# Antibody Fv variants against a bacterial four helix bundle protein

Target, a bacterial four helix bundle protein: MFEVGVDELGSSAMSREHAAKTAKEVKTYRDLITWRCAMDCAEEVLRLTDENGLSRKFWLVDQIQRAVASIAANIAEGHDGQFSKRMYLKHLFIARGSLAETLTFLELAVRRKYINKEVGRTLWKQLQKSGRLINGLIRSLAAKKAA

Starting Fv, numbered sequentially along each chain: VH: EVQLQESGPSLVKPSQTLSLTCSVTGDSITDGAWSWIRKFPGNKLEYMGYIYDDGDTYYHPSLKSRISITRDTSKNQYYLQLNSVTTEDTATYYCARIDGDYWGQGTSVTVSS VL: DIVLTQSPATLSVTPGDSVSLSCRASQSVVFFLHWYQQKSHESPRLLIKYAKTLESGIPSRFSGSGSGTDFTLSINSVETEDFGMYFCQQSVERIRTFGGGTKLEIK

Predicted complex (target, then binder):
């Protein structure tokens, strides 16, 4: 059974000043990486729902496809530059919620044996990476106000 | 080979109920999902709703108070009921598999006095 | 609801021309965007699913591109059987919506 959770960019022993510089440089690049990672997750979900015993279980296909798409869609909406920082954070929180929803449906697909465990673990790791990137972006945006 | 066929009346009076049947062969309606779609004069297409493989339904919010989609798995058929029709419901009605790969021929329905 | 705006409304071409049809979404649909063809007195026919994946049996002169809000259907060297209506449709939300269509007609 997969452990559910988003960990861990914060485990690194960086100084606050170095982390702030890294976050600034990586912030622009991480926004692109965050969106790309979410898109990669969505493409993998599409492949899995189109090709396996899962494809005929539309009640689950509908839910997981919609959840995974919401991750990328909310990152894109928040990044578009038309929103304030507060609204950008709001979209990123929605994306994080959609990620948890995607993980839940993925676990159900594995428990029902619609997807084999090894394939499920691979996608689970991609989703966890997407979660870490989203959390890093959230922290970077929130930290700027504290200064 | 999957085939879908609509059947039902071509003329319905305002305030009555429109009832249509979709007969499916070559696939089971207990797999995938099965939809009703209509095309208005002027080429506007609208998803009305669909019935899931587990029998649950989803309806377009604008139709929610007057639409019902049901099925009979022993006949491999699913149904549309649209209550309290008006002339605005005049359209060609299609049944289709949710993937969009198989559609019925369409049935023209006119709502008129 | 996600509004899909197709342009142009009508596109007049000579067989052999290459053409592009546009679909713009009011908010991101990621790549959950599909293209249909509908000829007179026929049912819609799925051409492209998920922005770029050609449906089985569809000629390779059709292709799709785009992601997010801007999508394009391209027809390389239009043939006489290609004239008709073209619709985009999104499936990112439970409320599935179609664009208003582009009519491809002979010049």
């Amino acid at each position: 059974m997969f452990e559910v959770g988003v960990d861990e960019l914060g485990s690194s022993a960086m100084s606050r000043e170095h982390a702030a510089k890294t976050a600034k440089e990586v912030k622009t690049y991480r926004d692109l990486i965050t969106w790309r990672c979410a898109m990669d997750c969505a493409e993998e979900v599409l492949r899995l729902t189109d090709e396996n015993g899962l494809s005929r279980k539309f009640w689950l296909v509908d839910q997981i496809q919609r959840a995974v798409a919401s991750i990328a869609a909310n990152i894109a909406e928040g990044h578009d530059g038309q929103f304030s920082k507060r609204m950008y954070l709001k979209h990123l929180f929605i994306a994080r919620g959609s990620l948890a929803e995607t993980l839940t449906f993925l676990e159900l697909a594995v428990r029902r044996k619609y997807i084999n465990k090894e394939v499920g673990r691979t996608l689970w790791k991609q989703l966890q990476k997407s979660g870490r990137l989203i959390n890093g972006l959230i922290r970077s945006l929130a930290a700027k106000k504290a200064a | 080979e999957v085939q879908l066929q609509e059947s039902g009346p071509s003329l319905v009076k305002p305030s009555q109920t429109l009832s249509l049947t979709c007969s499916v062969t070559g696939d089971s309606i207990t797999d995938g999902a099965w939809s009703w779609i209509r095309k208005f004069p002027g080429n506007k297409l609208e998803y009305m709703g669909y019935i899931y493989d587990d029998g649950d339904t989803y309806y377009h919010p604008s139709l929610k108070s007057r639409i019902s989609i049901t099925r009979d798995t022993s006949k491999n058929q699913y149904y549309l009921q649209l209550n309290s029709v008006t002339t605005e419901d005049t359209a060609t009605y299609y049944c289709a598999r949710i993937d969009g790969d198989y559609w019925g021929q369409g049935t023209s329905v006119t709502v008129s006095s | 609801d996600i509004v899909l705006t197709q342009s142009p409304a009508t596109l007049s071409v000579t067989p052999g021309d290459s053409v592009s049809l546009s679909c713009r979404a009011s908010q991101s649909v990621v790549f959950f965007l599909h293209w249909y063809q509908q000829k007179s007195h026929e049912s819609p026919r799925l051409l492209i699913k998920y922005a770029k994946t050609l449906e089985s049996g569809i000629p390779s002169r059709f292709s799709g591109s785009g992601s997010g809000t801007d999508f394009t259907l391209s027809i390389n060297s239009v043939e006489t059987e290609d004239f008709g209506m073209y619709f985009c449709q999104q499936s990112v939300e439970r409320i599935r919506t179609f664009g208003g269509g582009t009519k491809l007609e002979i010049k």

All structures and outcomes described here are computed predictions, not laboratory measurements.

## The VL loops and the target helices

Variant 1 combines VL Y50S and VL E93F, and gives a predicted loss against the starting design, which remains the reference. VL Y50 rests on target L46, whereas VL E93 only grazes target R66. The variant cannot be placed reliably, but serine plausibly leaves the leucine uncovered.

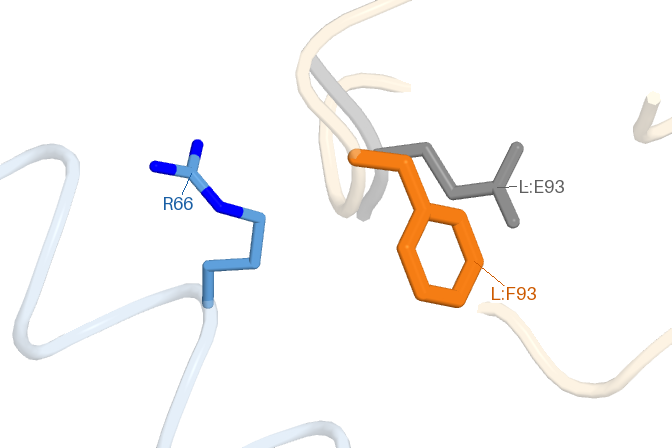
VL E93F near target R66, overlaid on the reference pose, with the old side chain gray, the new one orange and the target blue. In every panel, a dashed line is a polar contact in that particular model; a bond that most other predictions lack is treated as absent in the text.

With VL F32H and the framework change VL K49H, the modelled interface of variant 2 deteriorates sharply. In the reference, VL F32 lies against target Q65 and A69, and VL K49 brushes target D50. No dependable pose emerges; a polar histidine may suit the surface around target A69 less well than phenylalanine.

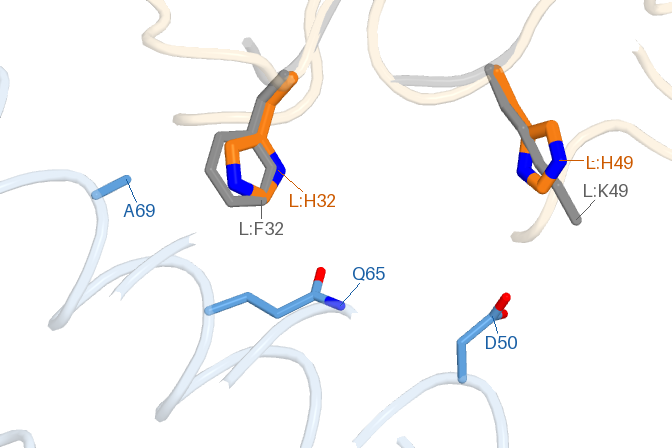
VL F32H and VL K49H on the reference pose, with target D50, Q65 and A69.

## CDR-H1 and the target R56 loop

Variant 3 carries VH I29V and VH D31T, a large predicted gain that makes it the new reference. VH D31 simply leans on target R56, while threonine keeps that contact and adds a hydrogen bond. VH position 29 has no persistent target contact either way, so the new bond is the likelier explanation, though an effect of valine on loop shape is possible.

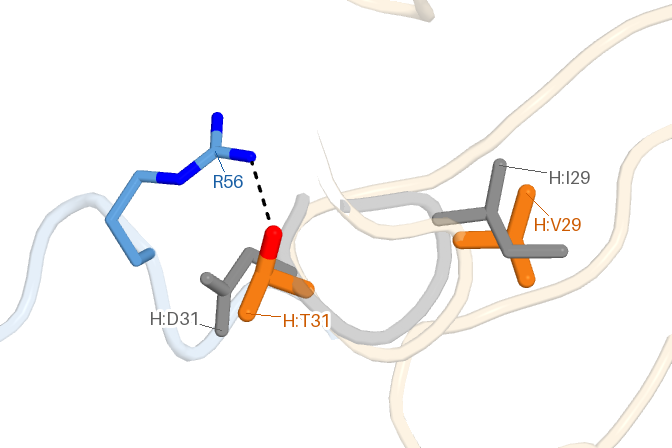
VH D31T and VH I29V with target R56.

VH D27F and VH S28Y, in variant 4, are predicted to be very harmful and are not kept. VH D27 forms a salt bridge with target R56, which VH S28 scarcely reaches. The variant's placement is uncertain, but neither aromatic side chain can replace the negative charge facing the arginine.

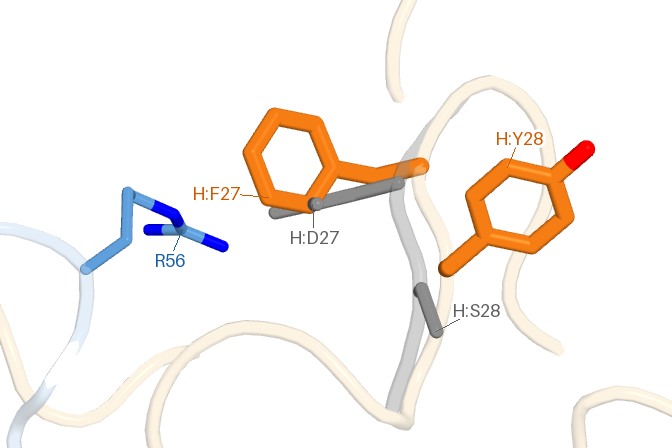
VH D27F and VH S28Y beside target R56, superimposed on the reference pose.

## CDR-H2, the target F58–W59 patch and the adjoining VL contacts

Variant 5 introduces VH D54N and VL V92S; the modelled interface improves, and both changes join the reference. VH position 54 sits against target W59 before and after. VL position 92 stays marginally in touch with target R66 and loses a faint contact with A69. A neutral amide may suit the tryptophan better than a carboxylate, but the contacts do not establish a cause.

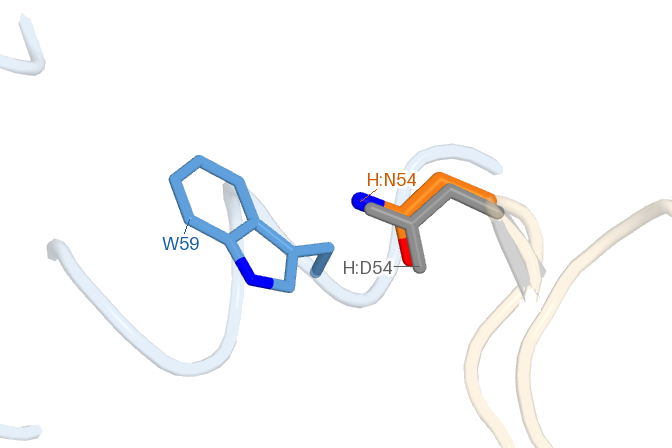
VH D54N beside target W59.

In variant 6, VH Y52P and VL F32L bring a large predicted loss. VH Y52 covers target F58, W59 and D62 and hydrogen-bonds to D62; proline retains only the F58 contact. VL L32 hardly reaches target Q65 and A69, the pose shifts, and VH D53 leaves target K57. The smaller side chains probably fail to fill the space the rings occupied.

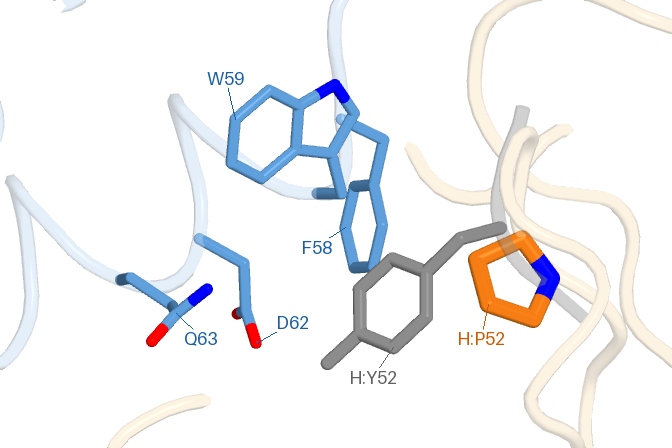
VH Y52P with target F58, W59, D62 and Q63.

Variant 7 pairs VH D99T with VL E93S and is predicted to be harmful. Neither original residue engages the target steadily in the reference, and of the replacements only VL S93 skims it, at R66. Direct contacts do not explain this result.

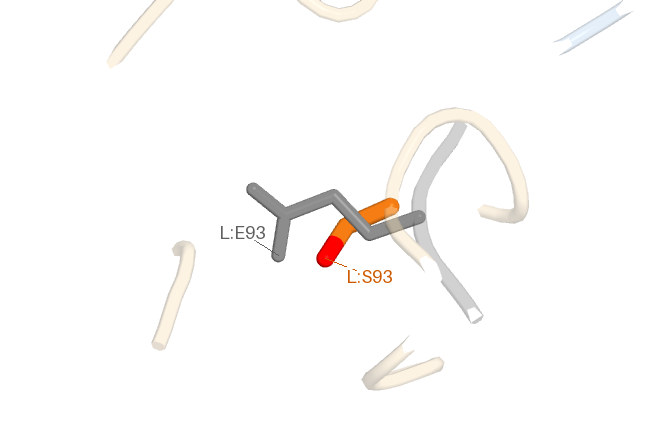
VL E93S, with no target residue near enough to be drawn.

For variant 8, the reversion VH N54D together with VL V30I yields a large predicted loss. The aspartate no longer holds steadily against target W59. Isoleucine adds target A73 to valine's contacts with M39 and A69, and polar links appear from VL K49, Y50 and S92 to target D50, Q65 and R66, respectively. These additions do not rescue the variant, suggesting a cost from the reversion or the bulkier isoleucine.

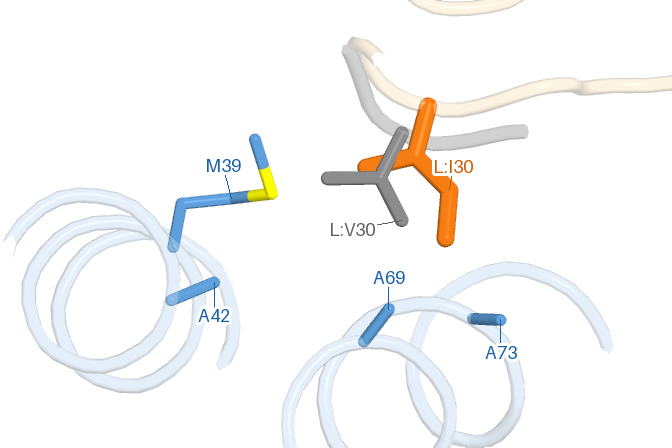
VL V30I among target M39, A42, A69 and A73.

Variant 9 contains VH D27Y and VH N54W, and the modelled interface deteriorates greatly. Tyrosine removes the charge that pairs with target R56, while tryptophan puts a large ring where asparagine meets target W59. Crowding there is plausible, although no trustworthy pose is available to show it.

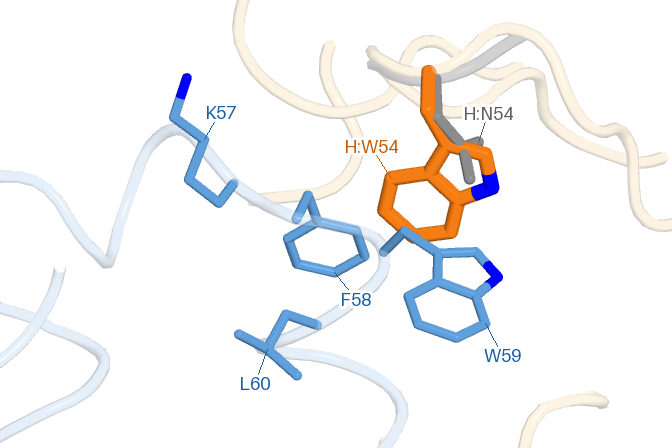
VH N54W on the reference pose, with target K57, F58, W59 and L60.

VH Y52N and VH N54D make up variant 10, which is predicted to be very harmful. Like proline, VH N52 keeps target F58 but gives up W59 and D62, including the hydrogen bond. VH D54 only grazes target W59, and VH D53 trades packing against target K57 for F58. Target D50 gains a salt bridge to VL K49 but also a nearby like charge, VH D99. Both replacements of VH Y52 point to a need for its ring and hydroxyl, though neither is tested alone.

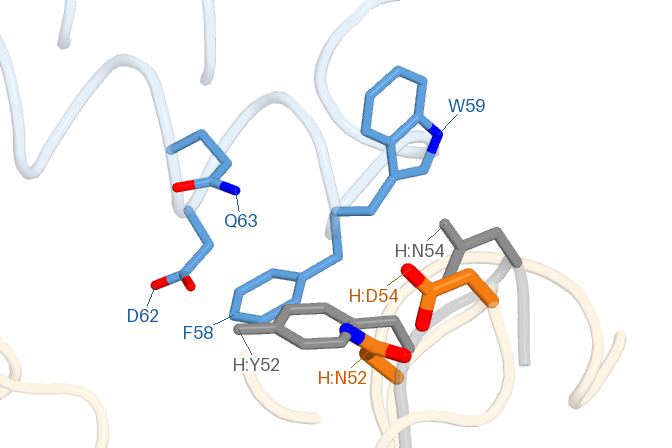
VH Y52N and VH N54D with target F58, W59, D62 and Q63.

Variant 11, with VH D53I and VL R96H, shows a large predicted loss. In the reference, VH D53 contacts target K57 and hydrogen-bonds to the backbone of F58 and W59, while VL R96 forms a salt bridge with target D62. The variant has no well-defined placement. Isoleucine's side chain cannot accept hydrogen bonds and histidine is mostly uncharged, so either change could be responsible.

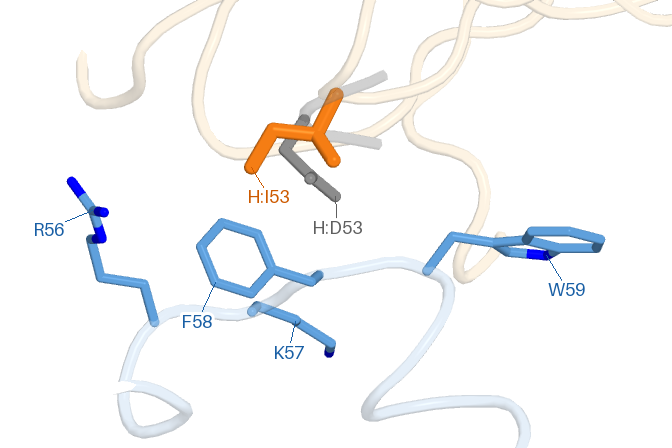
VH D53I with target R56, K57, F58 and W59.

## CDR-L2 and its neighbouring loops

Variant 12 makes the changes VL T53Q and VL I95P, giving a predicted gain, and becomes the reference. Glutamine just reaches target L46, where threonine had no steady contact. VL position 95 stays off the target, but its neighbour VL R94 gains a salt bridge to target D62. Proline may restrain CDR-L3 in a shape that presents this arginine.

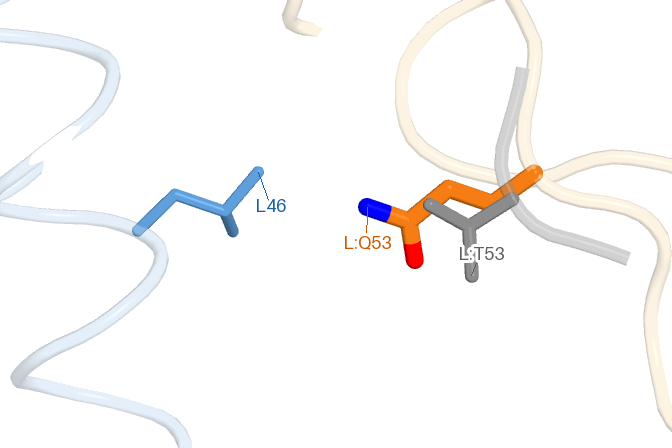
VL T53Q near target L46.

With VH S28G and VL F32I, variant 13 sees the modelled interface deteriorate. Isoleucine preserves the contacts with target Q65 and A69, and new packing joins VL Y50 to target Q65 and VH D53 to target F58. At target R56, however, the faint VH S28 contact and the VH G32 backbone bond disappear, and VH T31 exchanges its side-chain contacts for a backbone hydrogen bond. Glycine may loosen CDR-H1, although losing the VL ring could also matter.

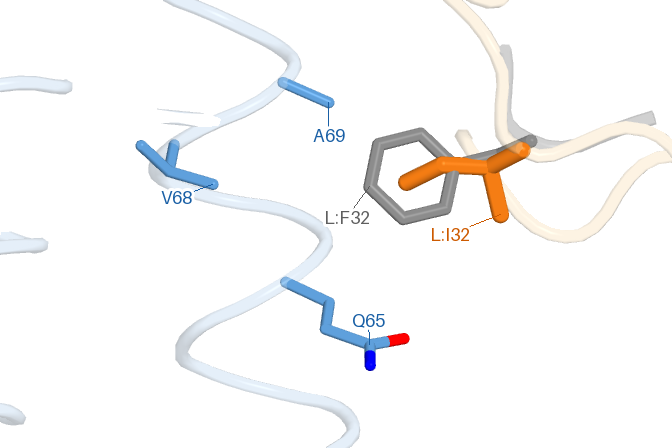
VL F32I with target Q65, V68 and A69.

## Around target F58, W59 and D62

Variant 14 joins VH N54D to VH I98T, for a large predicted loss. The two positions still meet target W59 and F58, respectively, but VH D56 loses its hydrogen bond and packing with target W59, and the bridge from VL R94 to target D62 breaks. An extra negative charge may disturb the already acidic CDR-H2, and threonine offers target F58 less nonpolar surface.

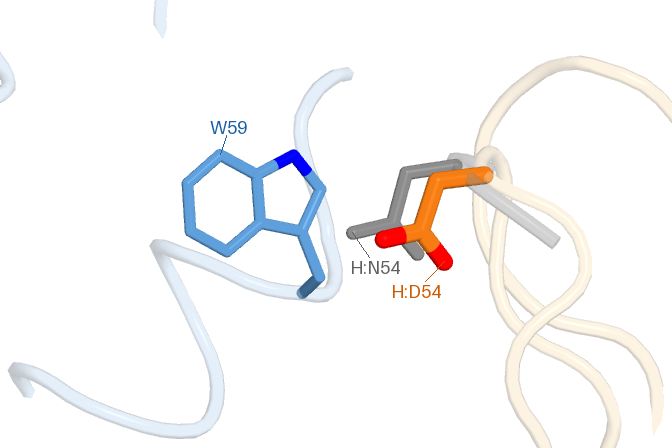
VH N54D beside target W59.

VH A33E and VH N54R, in variant 15, are predicted to be highly harmful. The reference places compact side chains here, alanine against target F58 and asparagine against target W59. Long, charged replacements probably fit this aromatic patch poorly, but the variant's pose is unresolved.

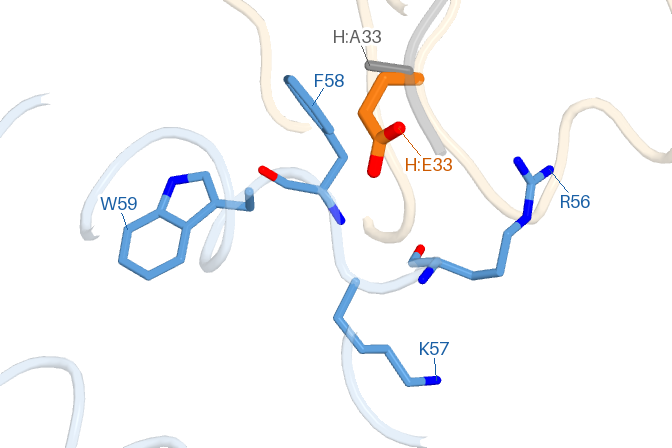
VH A33E overlaid on the reference pose, with target R56, K57, F58 and W59.

Variant 16 combines VH N54D with VH I98V, and the modelled interface deteriorates severely. Contacts from these positions to target W59 and F58 persist, yet VH D56 again lets go of W59. Because valine stays nonpolar, polarity at VH position 98 cannot explain both this variant and variant 14. Every variant restoring VH D54 fares much worse, which implicates that change without isolating it.

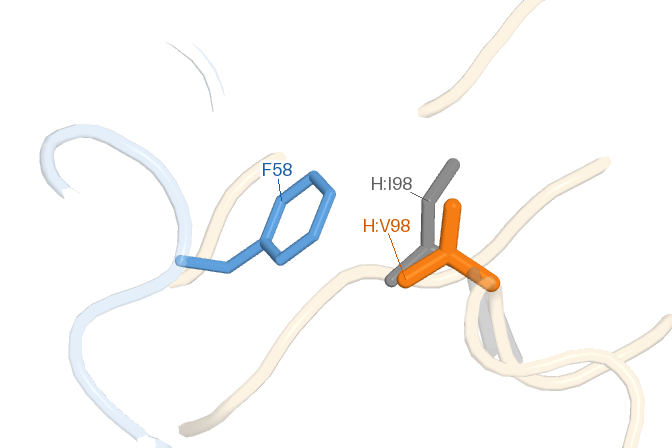
VH I98V beside target F58.

Variant 17 has VH A33S and VL R94H and gives a predicted loss. Serine still contacts target F58. Histidine replaces the like-charge approach to target R66 with a hydrogen bond, but forfeits the salt bridge to target D62. VL Y50 gains packing against target Q65, while VH T31 and G32 lose their hold on target R56. The broken polar contacts seem to outweigh any relief of repulsion.

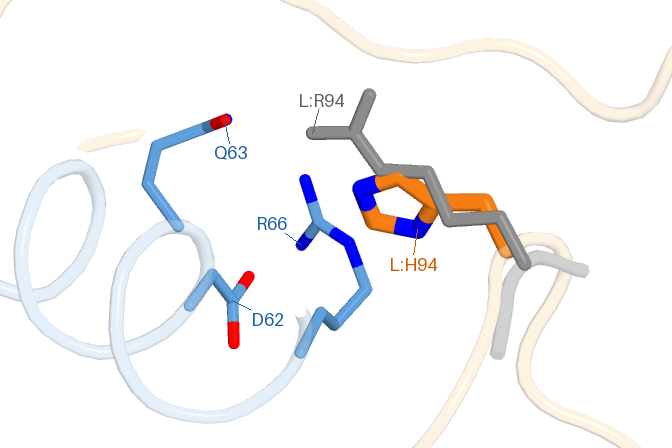
VL R94H with target D62, Q63 and R66.

## The whole interface

The best design is variant 12, a large predicted gain over the start, with a confidently modelled interface. It carries VH I29V, D31T and D54N, and VL T53Q, V92S and I95P.

Its sequence: VH: EVQLQESGPSLVKPSQTLSLTCSVTGDSVTTGAWSWIRKFPGNKLEYMGYIYDNGDTYYHPSLKSRISITRDTSKNQYYLQLNSVTTEDTATYYCARIDGDYWGQGTSVTVSS VL: DIVLTQSPATLSVTPGDSVSLSCRASQSVVFFLHWYQQKSHESPRLLIKYAKQLESGIPSRFSGSGSGTDFTLSINSVETEDFGMYFCQQSSERPRTFGGGTKLEIK

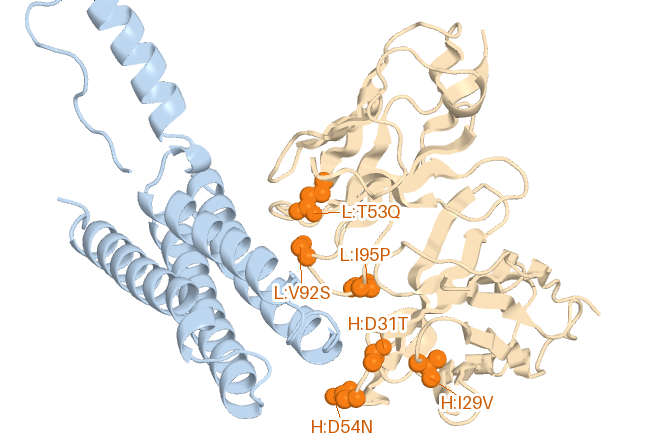
The final complex, with the target pale blue, the binder pale orange and side chains that differ from the start shown as orange spheres.

Since all changes come in pairs, preferences at single positions are inferences. At target R56, the predictions favor an acid at VH 27, a small hydrogen-bonding threonine at VH 31 and an intact backbone bond from VH G32. Around target F58, W59 and D62, they favor nonpolar VH A33 and I98, the ring and hydroxyl of VH Y52, hydrogen-bonding aspartates at VH 53 and 56, and a compact, neutral asparagine at VH 54.

Along the target helices, the favored design sets hydrophobic VL V30, F31, F32 and Y50 against the surface that includes target M39, L46, Q65 and A69. It also keeps a positive charge at VL 94 for target D62, possibly supported by VL P95.

The predictions disfavor replacing the acids at VH 27 and 53 with hydrophobic residues, shrinking the contacting aromatics, and placing charged or bulky residues at VH 33 or 54. Extra VL contacts are not expected to compensate for a weakened hold on target R56 or W59.